# Editing a minibinder against an Ostreidae C-type lectin

The target is a C-type lectin domain-containing protein from Ostreidae.

Target sequence: MVCRSLLLALIYVFTLNSCKGAGCHHGWVAYTDKCYMFSHMAEPWPTASSYCHSYHGKLAEPITPGEQSFLASHASSQKHLYWIGISDVIVENQWIYSSTQHSLVVSNWRHGQPDGHSGENCVLMDGHSQGQWRDTHCHVSERFVCEISLEESSFASPIAIIG

Starting binder sequence: MEPKIYKYESEDGNLYVLGRYKGYLFSFPIKKEGDKYKVKAFIFDKNMNLRKEFSFSSSKSKEEIFKEVTKEIMEFIDSLQ

The predicted pose of the binder on its target:
Amino acid sequence: MVCRSLLLALIYVFTLNSCKGAGCHHGWVAYTDKCYMFSHMAEPWPTASSYCHSYHGKLAEPITPGEQSFLASHASSQKHLYWIGISDVIVENQWIYSSTQHSLVVSNWRHGQPDGHSGENCVLMDGHSQGQWRDTHCHVSERFVCEISLEESSFASPIAIIG
Amino acid sequence: MEPKIYKYESEDGNLYVLGRYKGYLFSFPIKKEGDKYKVKAFIFDKNMNLRKEFSFSSSKSKEEIFKEVTKEIMEFIDSLQ
């Protein structure tokens, strides 16, 4: 339970309106301590980054095998291509996490990837290939995944009825 | 110093610009919409935090727009130094 509460079923609903971090924004998907938005709109990578910033978040940066597996599975179920927060445009010819400039600690490259030339390449999760990664030019419009912490989603819905 | 710029012109006549200047990343697609171009520019710092965003429509050529927007972005970045 991520929320501290005093509980009666009906009183619980009416008296607890501050259970922050209990859930994500409507339509976002929770995993561990983060919320993810798999967009329905397609944008170039920098535009997608700006969109995620408007939620005080960033393009998704998988840093654990579990997070990577979750993202890959969800992208695969949706069968779309999604930008993530990895590119070689911030530090030329180096695949890094955009928000920190750190080298990757997990990866999920499709066989034969990355295969782009130097400069201007960004990473997609390919939902048609089980969420495996490939690179393409950052100007291409694709769907994207935003991530935010559960704390940043403090506007989440009221806490659930105690079961 | 000079920005490092990547330009891509699509078959439908849009121009996509991505560049780096003094540790900032900037992007502005110049998209054909009717008899004008729509431009949407973003400027990010080293950690991809958005520092400035602006958009406009123009009947100038893609080359004129590219030169003017690049200059404006460089001036904005220089003002942060």
């Amino acid at each position: 339970m991520v929320c501290r509460s005093l509980l009666l079923a009906l009183i619980y609903v009416f008296t607890l309106n501050s259970c922050k971090g209990a859930g994500c924004h409507h339509g976002w998907v929770a995993y561990t301590d983060k919320c993810y938005m798999f967009s329905h709109m397609a944008e170039p990578w920098p535009t997608a980054s700006s969109y995620c910033h408007s939620y005080h978040g960033k393009l998704a940066e998988p840093i654990t095998p579990g997070e990577q597996s979750f993202l890959a599975s969800h992208a695969s179920s949706q069968k779309h291509l999604y930008w993530i927060g990895i590119s070689d445009v911030i530090v030329e010819n180096q695949w890094i996490y955009s928000s920190t400039q750190h080298s990757l600690v997990v990866s999920n490259w499709r066989h034969g990837q990355p295969d782009g030339h130097s400069g201007e390449n960004c990473v997609l999760m390919d939902g048609h290939s089980q969420g495996q990664w490939r690179d393409t030019h950052c100007h291409v419009s694709e769907r994207f995944v935003c991530e935010i912490s559960l704390e940043e989603s403090s506007f989440a819905s009221p806490i659930a009825i105690i079961g | 110093m000079e920005p490092k710029i990547y330009k891509y012109e699509s078959e439908d006549g849009n121009l996509y610009v991505l560049g780096r200047y003094k540790g900032y990343l900037f992007s502005f697609p110049i998209k054909k919409e009717g008899d004008k171009y729509k431009v949407k520019a973003f400027i990010f710092d080293k950690n991809m935090n958005l520092r400035k965003e602006f958009s406009f429509s123009s009947s100038k050529s893609k080359e004129e727009i590219f030169k003017e927007v690049t200059k404006e972005i460089m001036e904005f970045i220089d003002s942060l130094q």

Nothing here is measured: all structures and binding effects are model predictions.

## F28Y and P29S

The first mutant changes F28 and P29 in the binder's third strand, neither of which keeps a steady hold on the target. With F28Y and P29S introduced, predicted affinity falls, and the starting design remains the baseline. The mutant has no reliable pose. Contacts do not explain the loss, and either edit could be responsible.

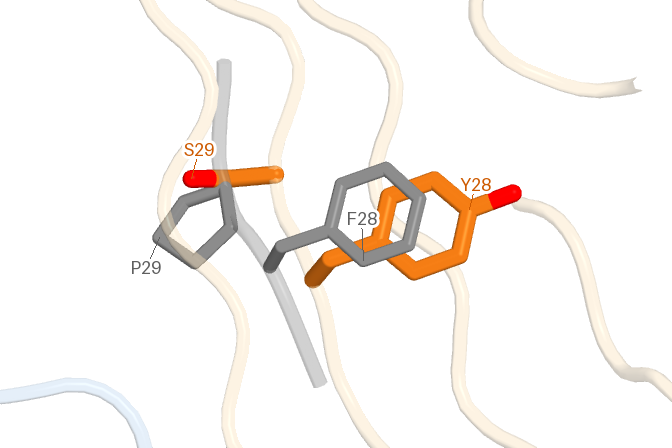
F28Y and P29S, with no target residue near enough to draw; close-ups show old side chains in gray, new ones in orange and target residues in blue. Here and below, any dashes link polar atoms that lie close in one sampled model; a bond that most other predictions lack is treated as absent in the text.

## N47R

Binder loop residue N47 grazes the target's S98, S99 and T100. N47R greatly improves predicted binding and is carried into the new baseline. The arginine only brushes target S98 and S99, so direct contacts do not account for a gain this large.

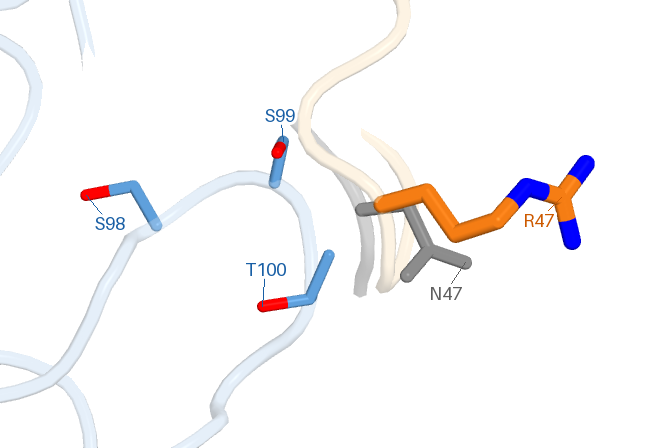
N47R beside target S98, S99 and T100.

## Y8H

Y8, in the binder's first strand, packs against target H139. The model marks Y8H as probably a much worse binder, and the edit is dropped. No pose emerges with confidence. In this background, the smaller histidine ring may fail to replace the tyrosine's packing.

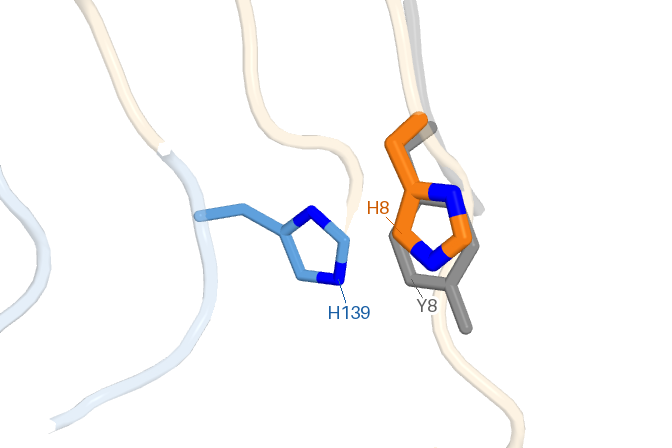
Y8H beside target H139.

## L18V, R20W and N49Y

In the binder's second strand, L18 packs on target V89, E120 and C138, while R20 hydrogen-bonds to the backbone of target V89 and rests on I90. Binder loop residue N49 lightly touches target H53.

The mutant combining L18V, R20W and N49Y is predicted to lower affinity sharply and is discarded. Its placement is uncertain. Valine may be too short or tryptophan too bulky, but the edits cannot be judged separately.

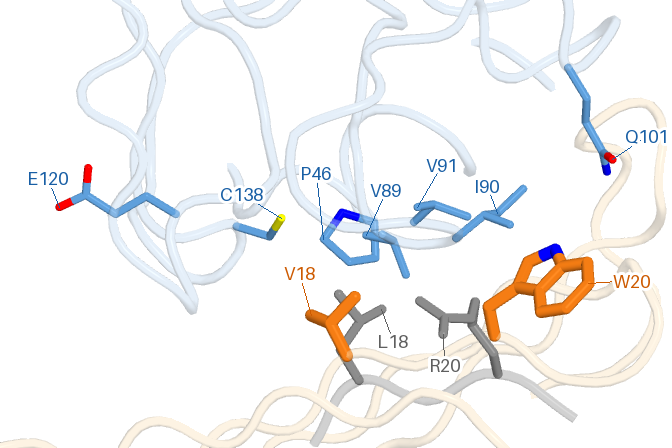
R20W and L18V near target P46, V89, I90, E120 and C138.

## K4R, F44Y and R47A

Binder K4, in the first strand, just reaches target E92, and binder R47 skims target S98 and S99. F44, in the binder's fourth strand, packs on the target helix at P46, S49 and S50.

Set against the baseline, the mutant with K4R, F44Y and R47A is a far weaker predicted binder, so it is set aside. It cannot be placed confidently. Losing the helpful arginine could matter, as could adding a hydroxyl to the packed ring.

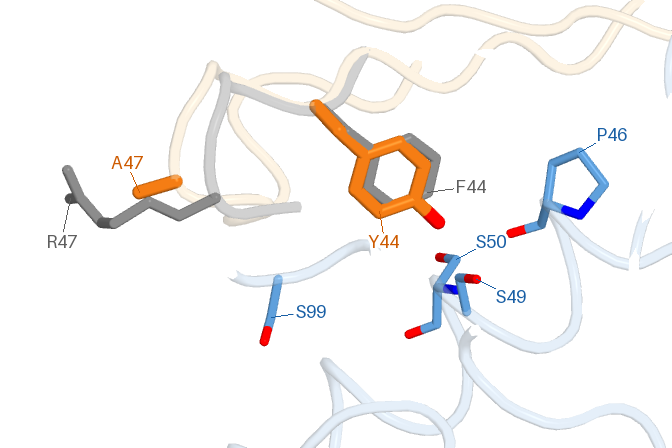
F44Y and R47A laid onto the earlier design's pose, with target P46, S49, S50 and S99.

## Y8M and Y16I

The binder's Y8 and its second-strand neighbor Y16 both lie against target H139. Applied together, Y8M and Y16I are predicted to be highly detrimental, and neither is kept. The model finds no dependable pose. The target histidine may favor flat aromatic partners, and this mutant removes both.

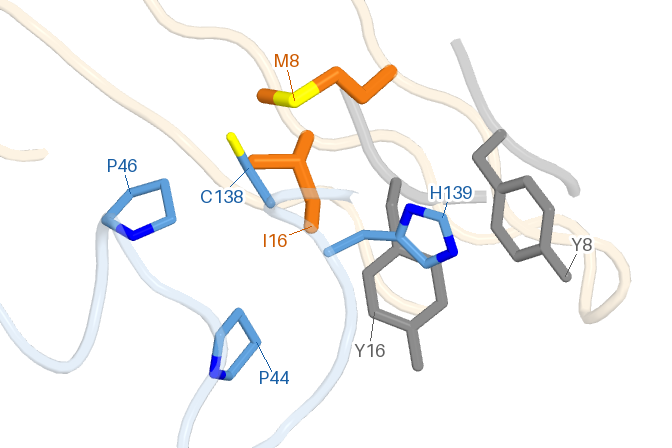
Y16I and Y8M near target P44, P46, C138 and H139.

## Y6H

Y6, in the binder's first strand, packs on target loop residues G119 and E120. With Y6H in place, computed affinity drops, and the tyrosine stays. The histidine hydrogen-bonds to the backbone of target G119 and still packs on E120. In this setting, the new bond apparently does not repay the loss of the larger ring.

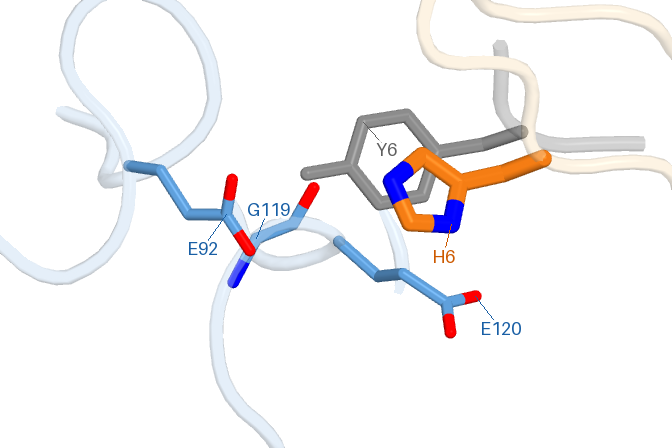
Y6H beside target E92, G119 and E120.

## R20V and P29E

Binder R20 bonds to the target's V89 backbone and packs on I90, whereas binder P29 has no lasting contact. Together, R20V and P29E improve predicted binding, and both join the baseline.

V20 packs on target V89 and I90, a natural match of nonpolar side chains, and E29 hydrogen-bonds to target T47. Binder K4 now bonds to the backbone of target V89 and I90, perhaps taking over the arginine's role, while binder Y6 trades target E120 for N121. Either edit may supply the gain.

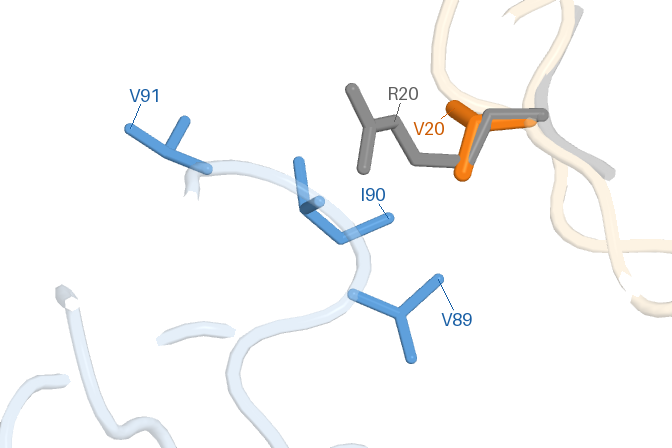
R20V beside target V89, I90 and V91.

## L18E

Binder L18 now sits against target V89 and C138. L18E is flagged as probably a far poorer binder, so the leucine is retained. The mutant lacks a trustworthy pose. A likely reason is that glutamate must give up water to put its charge against this nonpolar patch.

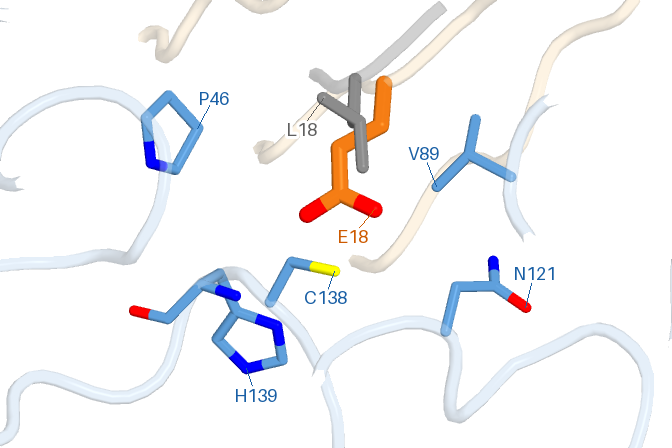
L18E near target P46, V89, N121, C138 and H139.

## F44R

The ring of binder F44 covers target P46, S49 and S50. The model classes F44R as strongly affinity-lowering, and the baseline stands. No convincing pose is found. A flexible, charged arginine is probably a poor substitute for a broad nonpolar ring against this helix.

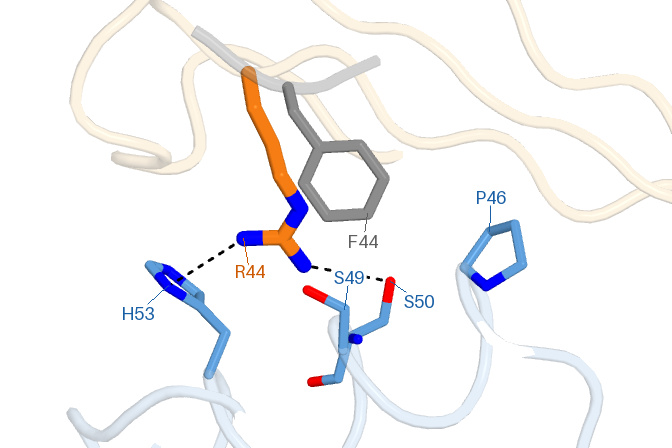
F44R beside target P46, S49, S50 and H53.

## Y8H and V20D

Binder Y8 packs on target H139, and binder V20 on target V89 and I90. Compared with the baseline, the mutant carrying Y8H and V20D is expected to bind much more weakly and is not kept.

H8 packs on target H139 and hydrogen-bonds to it. D20 keeps target I90 but loses V89, and its charge plausibly suits neither. Since Y8H has already lowered predicted binding alone, the aspartate cannot be assigned all the blame.

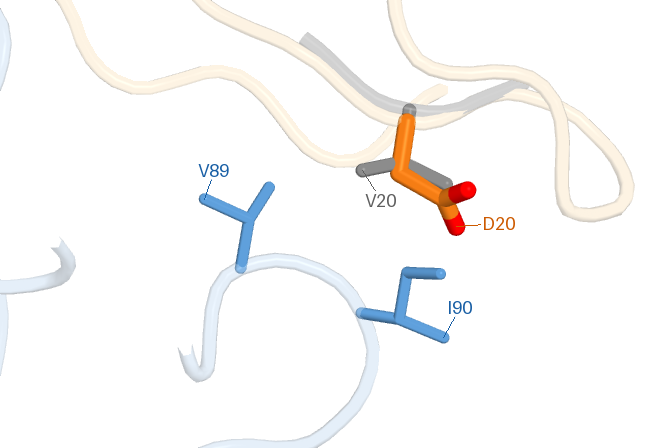
V20D beside target V89 and I90.

## Y6H, Y8H and F42L

Binder Y6 rests on target G119 and N121, and binder Y8 on target H139. F42, in the binder's fourth strand, packs on target T47 and S50. In combination, Y6H, Y8H and F42L are predicted to benefit binding, and all three enter the baseline.

H6 only grazes target V89, E92, G119 and N121, while H8 packs on and hydrogen-bonds to target H139. L42 packs on target P46 instead of T47 and S50. Binder L50 gains packing on target S50, and binder K4 loses its bond to target I90.

Each histidine edit is unfavorable when tried alone in an earlier baseline, so context matters. The smaller L42 may let the binder settle differently, though it is not tested alone.

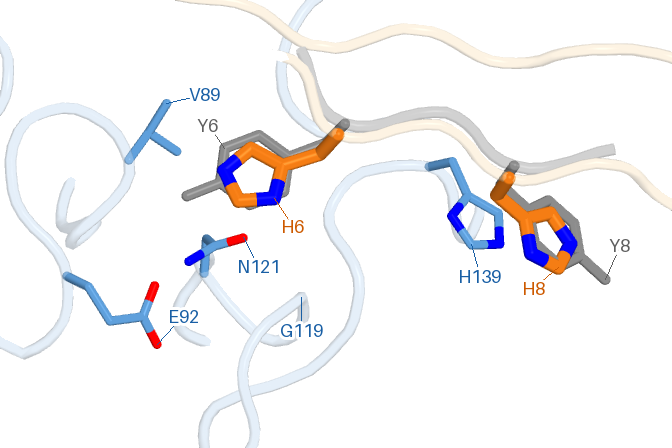
Y6H and Y8H with target V89, E92, G119, N121 and H139.

## H6Y

Binder H6 lightly touches target V89, E92, G119 and N121. With H6Y restoring the tyrosine, predicted affinity holds about steady, and the baseline keeps H6.

Y6 hydrogen-bonds to target E92 and packs on G119 and N121, and binder K4 regains its bond to the target's I90 backbone. Extra contacts thus need not mean a better design. The result also suggests that the preceding gain comes from Y8H, F42L or both.

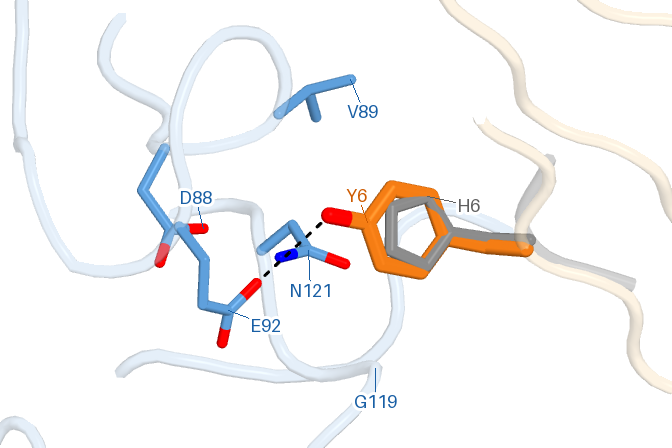
H6Y near target D88, V89, E92, G119 and N121.

## F44I and L50T

Binder F44 packs on target P46, S49 and S50, and binder loop residue L50 lies along the same helix at target S50 and H53. F44I with L50T severely weakens modelled binding, and both are rejected.

I44 merely grazes target P46. T50 hydrogen-bonds to target S50 but no longer packs on H53. The shorter side chains probably leave too much of the helix uncovered for that bond to compensate.

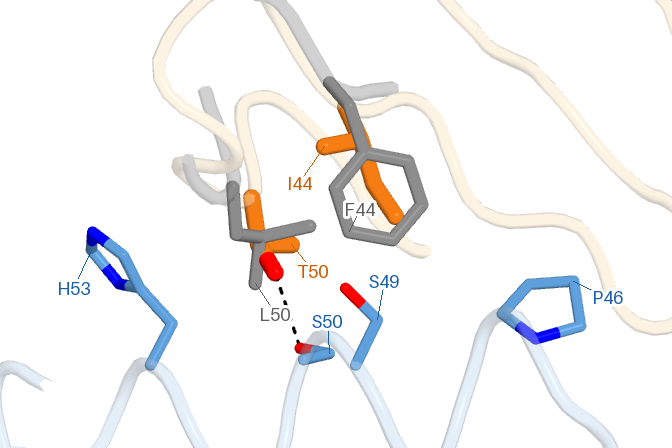
F44I and L50T beside target P46, S49, S50 and H53.

## L25A and E29K

In the binder's third strand, L25 packs on target W45 and V89, while E29 now only brushes target P44 and T47. The model labels the mutant with L25A and E29K as probably a much worse binder, and the baseline is unchanged.

Neither new residue holds a steady contact. Binder F44 loses target S49, although binder K4 gains a salt bridge to target E92. A nonpolar gap left by alanine is a plausible cause, but the charge reversal may contribute.

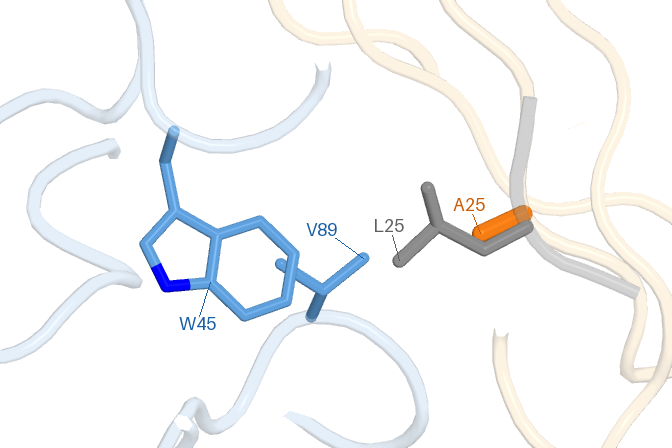
L25A beside target W45 and V89.

## V20I, F44V and L50M

Binder V20 contacts target V89 and I90, while binder F44 and L50 cover the target helix from P46 to H53. The mutant with V20I, F44V and L50M is rated as markedly affinity-lowering in the predictions and is dropped.

Its pose is unresolved. All three positions stay nonpolar, which suggests that shape matters too. F44V is a suspect, since every mutant lacking F44 fares badly, but it is not isolated here.

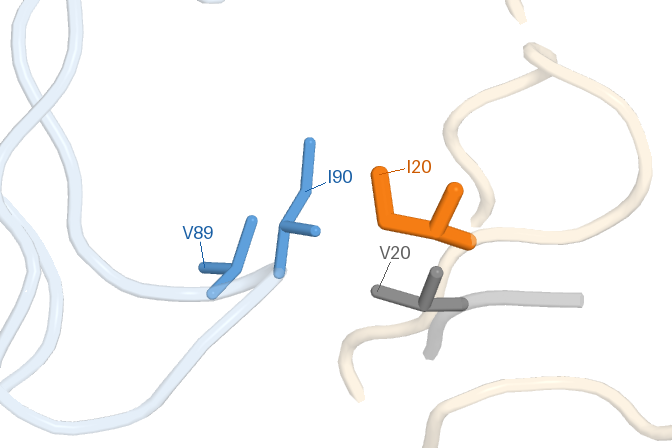
V20I beside target V89 and I90.

## H6F, R47N and M48G

Binder H6 skims target V89, E92, G119 and N121. In the binder's loop, R47 brushes target S98 and S99, and M48 packs on target W45 and S98. Against the baseline, the mutant with H6F, R47N and M48G is a far weaker computed binder and is not adopted.

F6 packs on target V89 and N121, and N47 grazes target S98, S99 and T100. G48 makes a backbone-to-backbone hydrogen bond with target S99 but gives up the methionine's packing, and binder L50 loses target S50. Undoing N47R and uncovering target W45 are both plausible costs.

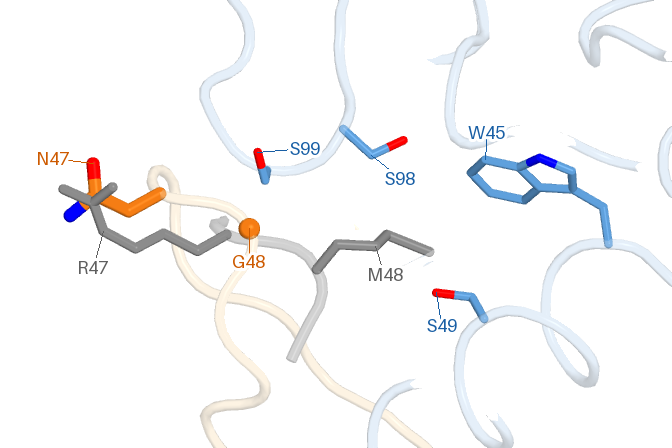
M48G and R47N near target W45, S49, S98 and S99.

## The final design

The best design carries Y6H, Y8H, R20V, P29E, F42L and N47R. It is predicted to bind far better than the start, and its interface is modelled with confidence.

Final sequence: MEPKIHKHESEDGNLYVLGVYKGYLFSFEIKKEGDKYKVKALIFDKRMNLRKEFSFSSSKSKEEIFKEVTKEIMEFIDSLQ

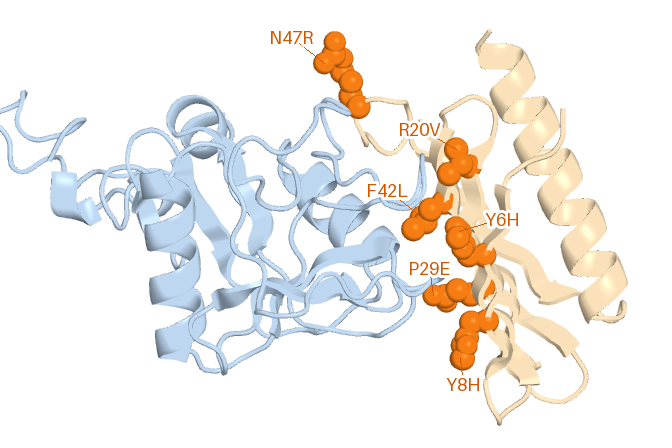
The whole final complex, with the target in pale blue, the binder in pale orange and side chains that differ from the start as orange spheres.

## What the target wants

The predictions favor nonpolar cover for the target's W45, V89, I90 and C138, supplied by binder L18, V20, L25 and M48. Along the target helix from P46 to H53, they favor an aromatic ring at binder position 44, supported by L42 and L50. Target H139 is met by rings at binder positions 8 and 16, with H8 suitable only in some backgrounds.

Arginine is preferred over asparagine at binder position 47, for reasons the contacts leave open, and position 6 accepts histidine or tyrosine in the final setting. Hydrogen bonds from binder K4, K46 and N49 to target V89, Q101 and H53, respectively, round out the interface.

The predictions argue against charges at binder positions 18 and 44, and probably against aspartate at 20. They also caution against shrinking binder positions 25, 44, 48 and 50, although that evidence comes from combined edits. A new hydrogen bond or salt bridge often fails to make up for lost packing.